# Substitutions in a minibinder against RBAM_019500

The target is RBAM_019500, a UPF0346 family protein from Bacillus velezensis. The site spans two helical stretches and the loop between them, with a mix of acidic, small polar and hydrophobic side chains. All structures and binding changes here are computed by a model that scores predicted interfaces, not measured.

Target sequence: MKSFYHYLMKYRHPKPQDAISQFANQAYEDHGFPKTSSDYHELSSYLELSADYLETMATFDEAWEKYETEVHHA

Starting binder, 79 residues: SRAEVLARIDLASMLLKRLYQAVQKEHPGNEEAKAKIREQKKKHADIRLHLKYLSDQEAREAIEEVIEVLEELLKKYAQ

This is the structural model for those sequences.
Amino acid sequence: MKSFYHYLMKYRHPKPQDAISQFANQAYEDHGFPKTSSDYHELSSYLELSADYLETMATFDEAWEKYETEVHHA
Amino acid sequence: SRAEVLARIDLASMLLKRLYQAVQKEHPGNEEAKAKIREQKKKHADIRLHLKYLSDQEAREAIEEVIEVLEELLKKYAQ
């Protein structure tokens, strides 16, 4: 199963124009990001408590919904 | 309103971060305090994960319960 980090990296962009692209760029620069995780609660806890680059957790929740939809193909 | 609910969810995020930092700084060995923070973080994350399935009233009531506990924990551990 592809990790959330590896999924998010496809949104990286040299000139980000939306919150998810900005998030992807920032996560790429974040050496502490849990790059192998597929666990919403682990990722949410890290981003909320230990990271400082998201203005709102809504950005993560939107990116997570896209990831989960694509991973599960239901 | 949904905008108000989202604002309260963001406030809870700020309170969680402040509480976590205070406990790490002033109470680093207090695993009971850390467990209480993790419990509220999980509830906060569960609300966010299921937000689209909750009415505005249901989401507001759930997030207000989390905020109330966080404020009490802040009084206890962050002054």
């Amino acid at each position: 199963m592809k990790s959330f980090y590896h999924y998010l990296m496809k949104y990286r962009h040299p000139k980000p124009q939306d919150a998810i692209s900005q998030f992807a760029n920032q996560a790429y620069e974040d050496h502490g990001f849990p790059k192998t995780s597929s666990d919403y609660h682990e990722l949410s806890s890290y981003l909320e408590l230990s990271a400082d680059y998201l203005e709102t957790m809504a950005t993560f929740d939107e990116a997570w919904e896209k990831y989960e939809t694509e991973v599960h193909h239901a | 309103s949904r905008a108000e609910v989202l604002a309260r969810i963001d406030l809870a995020s700020m309170l969680l971060k402040r509480l976590y930092q205070a406990v790490q700084k002033e109470h680093p060995g207090n695993e009971e305090a850390k467990a209480k923070i993790r419990e509220q973080k999980k509830k906060h994350a569960d609300i966010r994960l299921h937000l689209k399935y909750l009415s505005d009233q249901e989401a507001r009531e759930a997030i207000e319960e989390v905020i109330e506990v966080l404020e009490e924990l802040l009084k206890k551990y962050a002054q």

The binder meets the target with its first two helices. From helix 1, Asp10, Ser13 and Tyr20 reach target Thr56, Glu48 and Leu49, respectively. On helix 2, binder Arg48 hydrogen-bonds to target Tyr40 and Ser44 and forms a salt bridge with target Asp61. Each variant is made from, and compared with, the working design, meaning the best design so far.

## Around target His41, Ser44 and Glu48

The p.Ser13Lys substitution replaces a helix 1 serine that lies against target Glu48 and hydrogen-bonds to it. All told, this variant is predicted to bind the target more weakly, and the starting design stays. The model cannot place the variant reliably, so its contacts are unknown. Lysine complements glutamate in charge, but may be too long for a spot where serine already reaches.

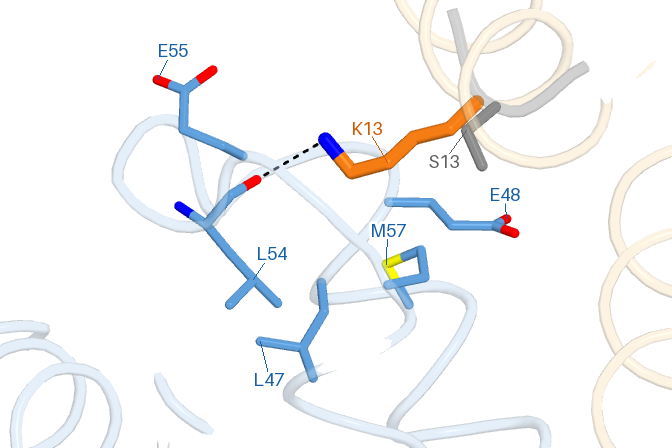
The p.Ser13Lys site near target Glu48, Leu54 and Met57, with the old side chain gray, the new one orange and target residues blue. Here and below, any dashes link polar atoms that lie close in one sampled model; the text goes by what most predictions agree on, which may be fewer bonds.

On helix 2, p.Lys42His changes a lysine that only grazes target His41. The variant's modelled grip is no tighter or looser than before, and it is not kept. The new ring rests against target His41. Elsewhere, hydrogen bonds to the target backbone appear while some contacts with target Ser45 and Glu48 disappear, so gains and losses may cancel.

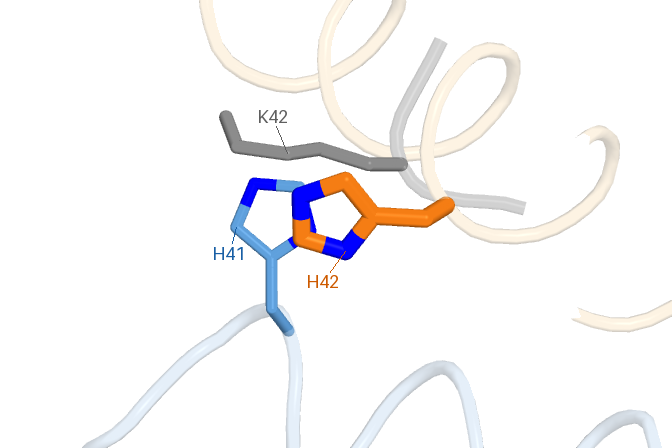
Binder substitution p.Lys42His beside target His41.

One position earlier, p.Lys41His replaces a binder lysine that leans on target Ser45. What it produces is tighter predicted binding, and the variant becomes the working design. Binder His41 sits against target Ser44 and Ser45, hydrogen-bonding to the former and to the backbone of the latter. A compact ring plausibly suits these small residues, although shedding a long, positive side chain may matter more than the new bonds.

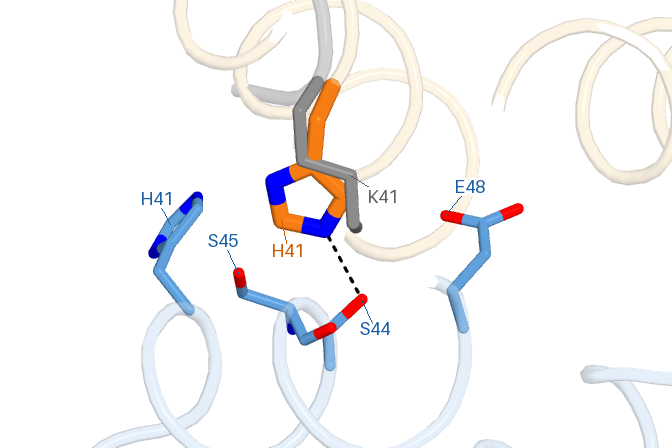
Binder substitution p.Lys41His with target His41, Ser44, Ser45 and Glu48.

Binder His44 hydrogen-bonds to target Glu48, and p.His44Arg puts a longer, charged residue there. For this variant, the computed strength of binding shrinks, so histidine stays. Arginine forms a salt bridge with target Glu48, and some contacts appear elsewhere. However, binder Asp10 loses its hydrogen bond to target Thr56, and binder Arg48 loses those to target Tyr40 and Ser44. The new charge pair seems to come at the expense of established bonds.

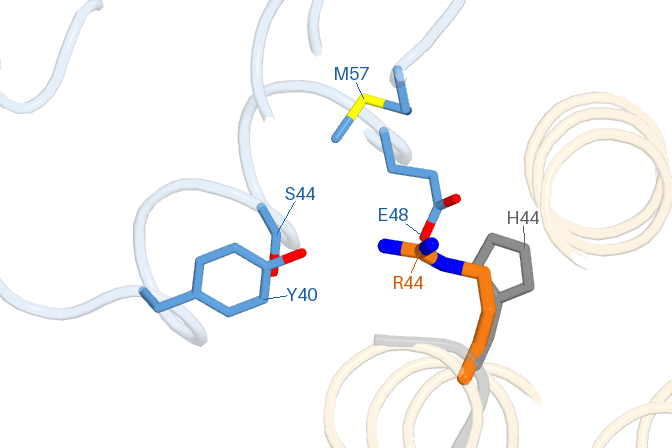
Binder substitution p.His44Arg among target Tyr40, Ser44, Glu48 and Met57.

## The target's loop and the helix before it

In helix 1, p.Asp10Glu lengthens an acidic side chain that hydrogen-bonds to Thr56 in the target's loop. With this substitution in the binder, predicted affinity rises, and Glu10 joins His41 in the working design. The bond to target Thr56 remains and nothing new appears, so the contacts do not explain the gain. The extra methylene may let the carboxylate reach its partner with less strain.

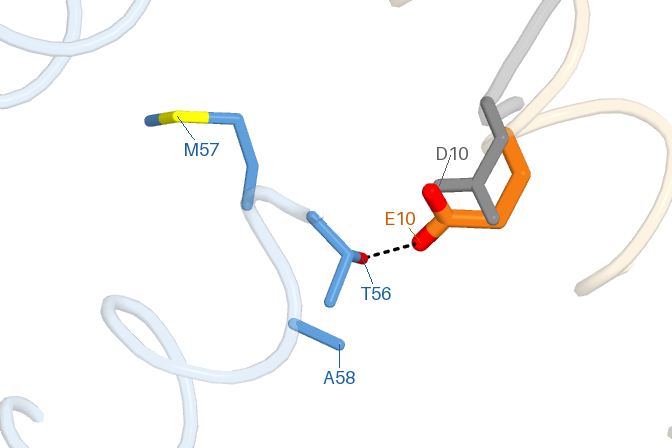
Binder substitution p.Asp10Glu near target Thr56, Met57 and Ala58.

Binder Ala45 makes only light contact with target Tyr40, His41 and Ser44, and p.Ala45Ile gives it a branched side chain. Relative to the working design, modelled affinity decreases sharply, and alanine stays. Isoleucine presses against those residues and target Ser45. Binder His41 gives up its hydrogen bonds to the target serines and bonds to target Glu48 instead. The added bulk probably disturbs the fit where the helices approach closely.

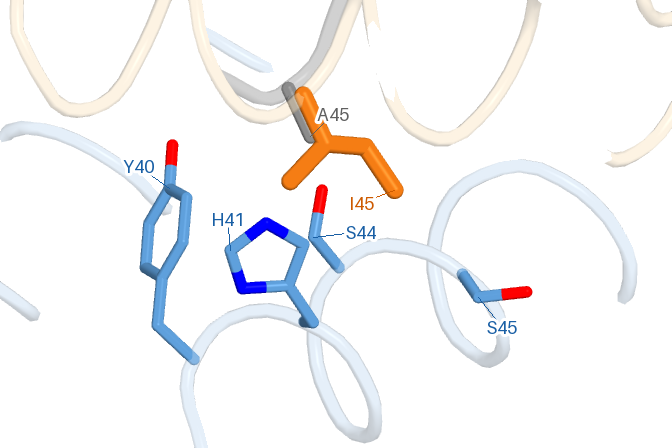
Binder substitution p.Ala45Ile facing target Tyr40, His41, Ser44 and Ser45.

## Around target Glu48 and Leu49

The p.Arg38Met substitution replaces a helix 2 arginine that has no lasting contact with the target. Overall, the variant is predicted to bind more strongly, and Met38 is carried forward. Methionine settles against target Leu49, while binder His44 loses its hydrogen bond to target Glu48. An uncharged, hydrophobic side chain is probably a better neighbour for leucine than the strongly hydrated arginine.

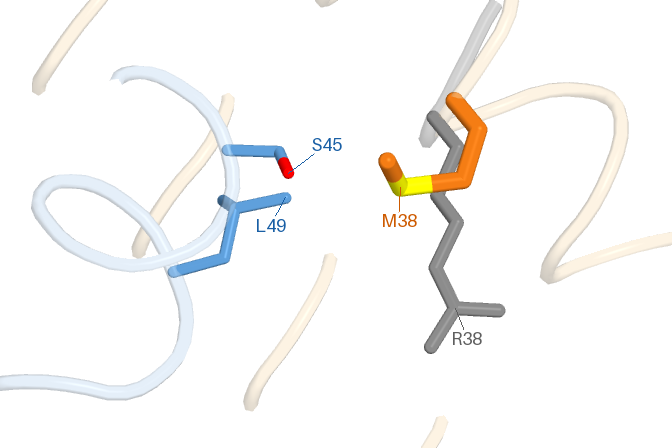
Binder substitution p.Arg38Met beside target Ser45 and Leu49.

Binder Lys17 lies along target Glu48, and p.Lys17Arg keeps its positive charge. The variant's computed grip is about as tight as before, so lysine remains. Arginine retains the contact and adds hydrogen bonds to the backbone of target Glu48 and Leu54. Such bonds may bring little net gain if they merely replace bonds to water.

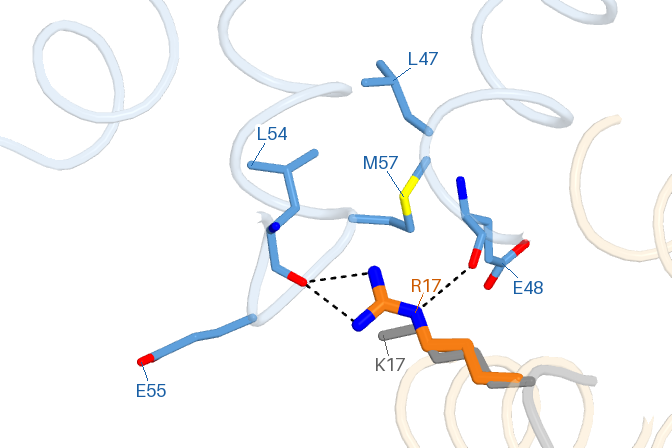
Binder substitution p.Lys17Arg near target Glu48, Leu54 and Glu55.

Next to it, p.Leu16Tyr replaces a binder leucine that just brushes target Glu48 and Leu49. The result is much weaker predicted binding, and the variant is dropped. Tyrosine makes fuller contact with both residues, but binder Met38 leaves target Leu49, and binder His41 trades its hydrogen bond with target Ser44 for one with target Glu48. The large ring appears to crowd this patch, despite some added contacts elsewhere.

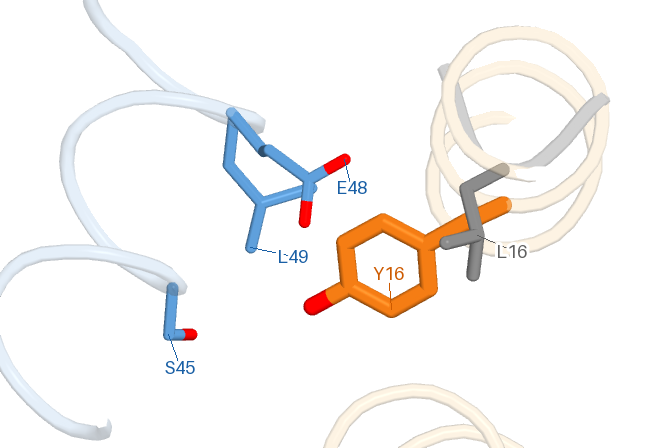
Binder substitution p.Leu16Tyr with target Ser45, Glu48 and Leu49.

## The start of helix 1 and the face of helix 2

Near the binder's amino terminus, p.Leu6Ala trims a leucine with no persistent target contact. The modelled strength of binding persists, and the working design keeps leucine. Alanine does not engage the target either, which fits a position outside the interface.

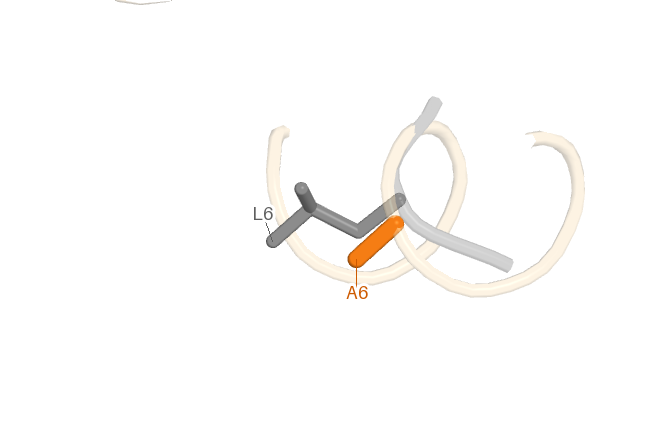
Binder substitution p.Leu6Ala, with no target residue close enough to draw.

The p.Lys42Ser substitution shortens the binder lysine that skims target His41. With serine in place, predicted affinity rises slightly, and Ser42 enters the working design. Serine's own contact is just as faint, but binder Ala45 now rests on target Tyr40. Since histidine at position 42 makes no clear difference, small size may explain this modest gain better than loss of charge does.

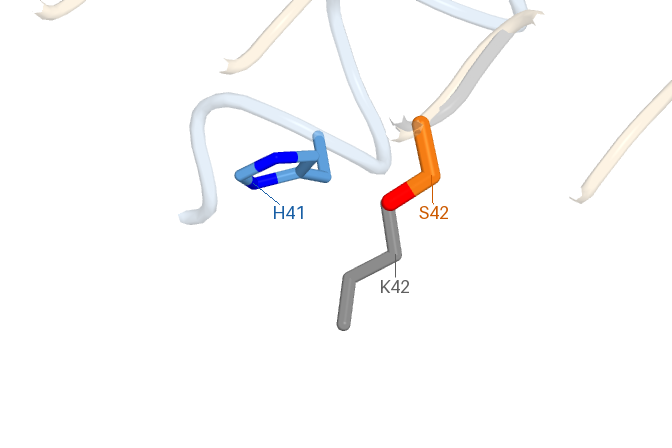
Binder substitution p.Lys42Ser next to target His41.

Binder His41 contacts and hydrogen-bonds to target Ser44 and Ser45, and p.His41Arg exchanges its ring for a long, basic side chain. Against the working design, computed affinity decreases steeply, so histidine stays. Arginine bonds to target Ser45 and reaches target Leu49 but leaves target Ser44. Among other shifts, binder Ser13 loses its hydrogen bond to target Glu48. Together with the original lysine, this suggests that long, positive residues fit poorly here.

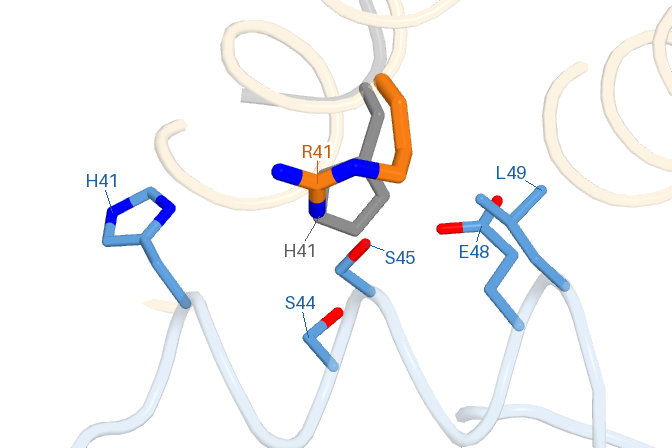
Binder substitution p.His41Arg among target Ser44, Ser45, Glu48 and Leu49.

With p.Met38Tyr, an aromatic ring replaces the binder methionine lying on target Leu49. On balance, the variant is expected to bind no differently, and methionine is retained. Tyrosine covers the same leucine, while the hydrogen bond to target His41 passes from binder Asp46 to binder Ser42. Either uncharged side chain seems to offer a suitable nonpolar surface.

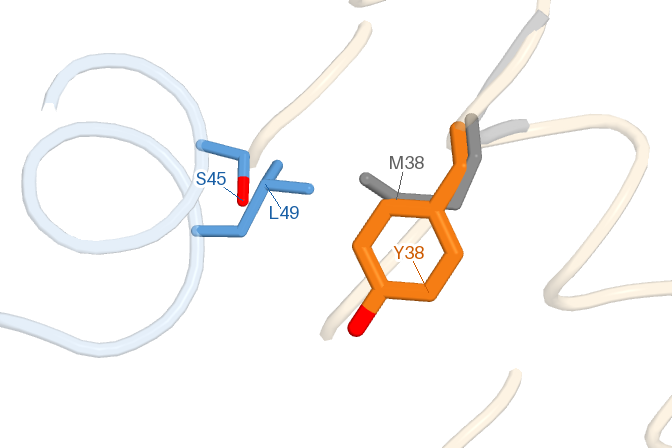
Binder substitution p.Met38Tyr beside target Ser45 and Leu49.

The p.His44Arg substitution recurs, now in a working design where binder His44 hardly reaches target Glu48. The variant's predicted grip is far looser than before, and it is set aside. The salt bridge to target Glu48 forms again, and binder Arg48 again loses its hydrogen bonds to target Tyr40 and Ser44. Seeing that loss in both backgrounds makes disturbance of binder Arg48 a likely cause.

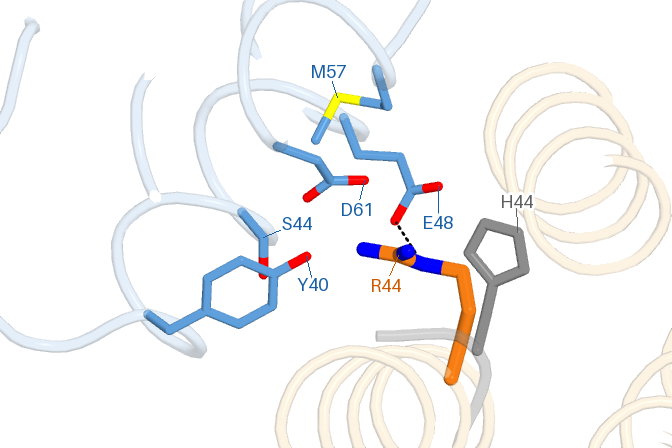
Binder substitution p.His44Arg with target Tyr40, Ser44, Glu48 and Asp61.

The p.His41Ala substitution removes the binder ring that sits against, and bonds to, target Ser44 and Ser45. It produces essentially unaltered binding in the model, and histidine stays. Alanine only grazes target Leu49, binder Met38 loses contact with that leucine, and binder His44 regains its bond to target Glu48. That bond may compensate, but the result also suggests that histidine's advantage over lysine comes largely from removing the lysine.

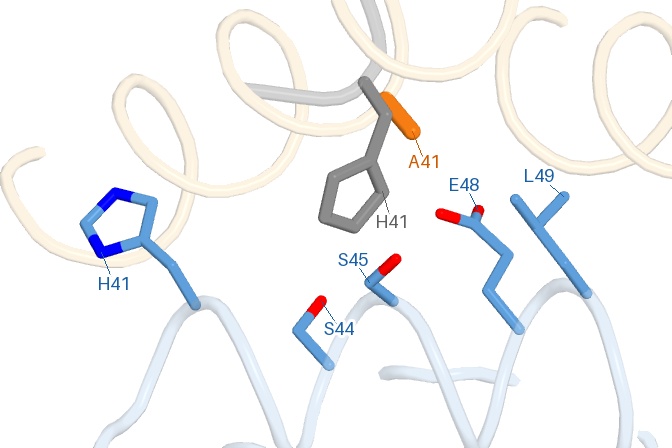
Binder substitution p.His41Ala near target Ser44, Ser45, Glu48 and Leu49.

## Helix 3 and the face of helix 1

In binder helix 3, p.Ile63Val shortens an isoleucine that makes no regular contact with the target. The computed strength of binding holds, and the substitution is not adopted. Valine also stays clear of the target, and the binder seems to tolerate the small loss of volume.

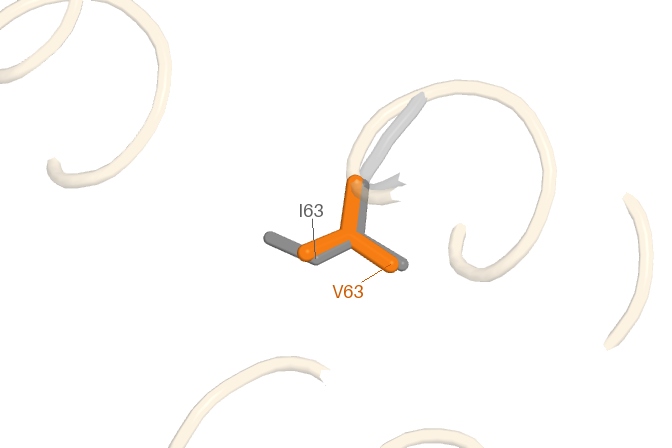
Binder substitution p.Ile63Val, with no target residue near enough to show.

The p.Lys17Ile substitution removes the charge from the binder side chain resting on target Glu48. With isoleucine in the binder, predicted affinity holds, and lysine stays. Isoleucine touches the same glutamate. Because lysine, arginine and isoleucine fare alike, positive charge at this position probably contributes little.

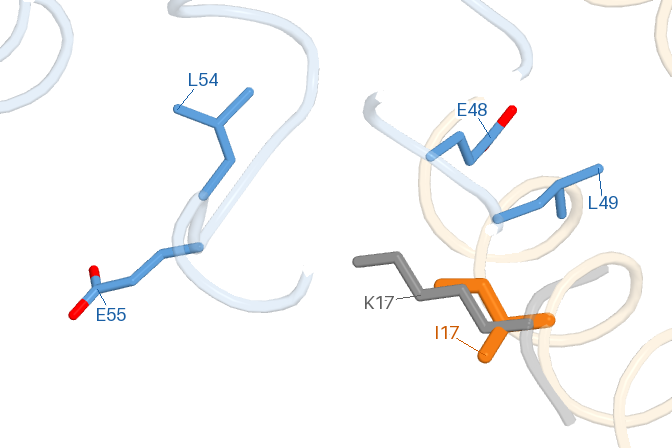
Binder substitution p.Lys17Ile near target Glu48, Leu49, Leu54 and Glu55.

## The whole interface

The best design carries p.Asp10Glu, p.Arg38Met, p.Lys41His and p.Lys42Ser. It is predicted to bind far better than the starting design, and its interface is modelled with confidence.

Final binder: SRAEVLARIELASMLLKRLYQAVQKEHPGNEEAKAKIMEQHSKHADIRLHLKYLSDQEAREAIEEVIEVLEELLKKYAQ

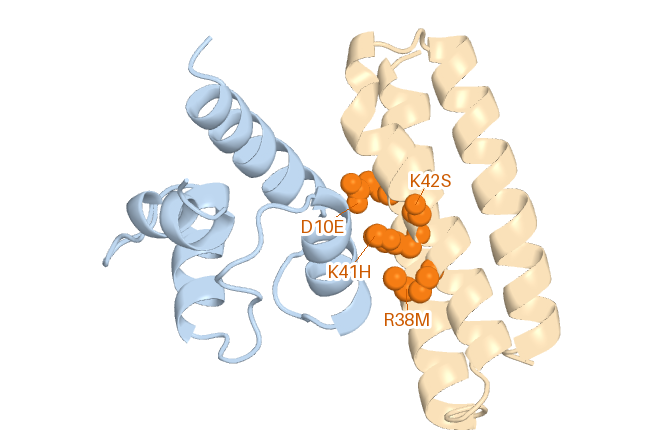
The final complex, with the target pale blue, the binder pale orange and side chains that differ from the start as orange spheres.

The predictions favor glutamate over aspartate at binder position 10, facing target Thr56, and methionine or tyrosine at 38, beside target Leu49. They favor a compact residue at 41, where histidine and alanine do about equally well, and slightly prefer serine at 42. Small side chains appear to suit binder positions 13 and 45: serine to bond with target Glu48, and alanine to fit against target Tyr40.

Binder Arg48 appears central, linking target Tyr40, Ser44, Met57 and Asp61. Binder Tyr20 and Leu49 supply nonpolar contact with target Leu49 and Tyr40, respectively, while binder Asp46 hydrogen-bonds to target His41 and binder Lys52 pairs with target Glu65. None of these is substituted, so their importance is inferred from contacts alone. Binder positions 6, 17 and 63 tolerate the substitutions tried.

The predictions disfavor lysine at binder position 13, lysine or arginine at 41, arginine at 44, tyrosine at 16 and isoleucine at 45. Against this target, an extra salt bridge or a broader contact is expected to be a poor trade when it unsettles the fit around target Tyr40 and Ser44.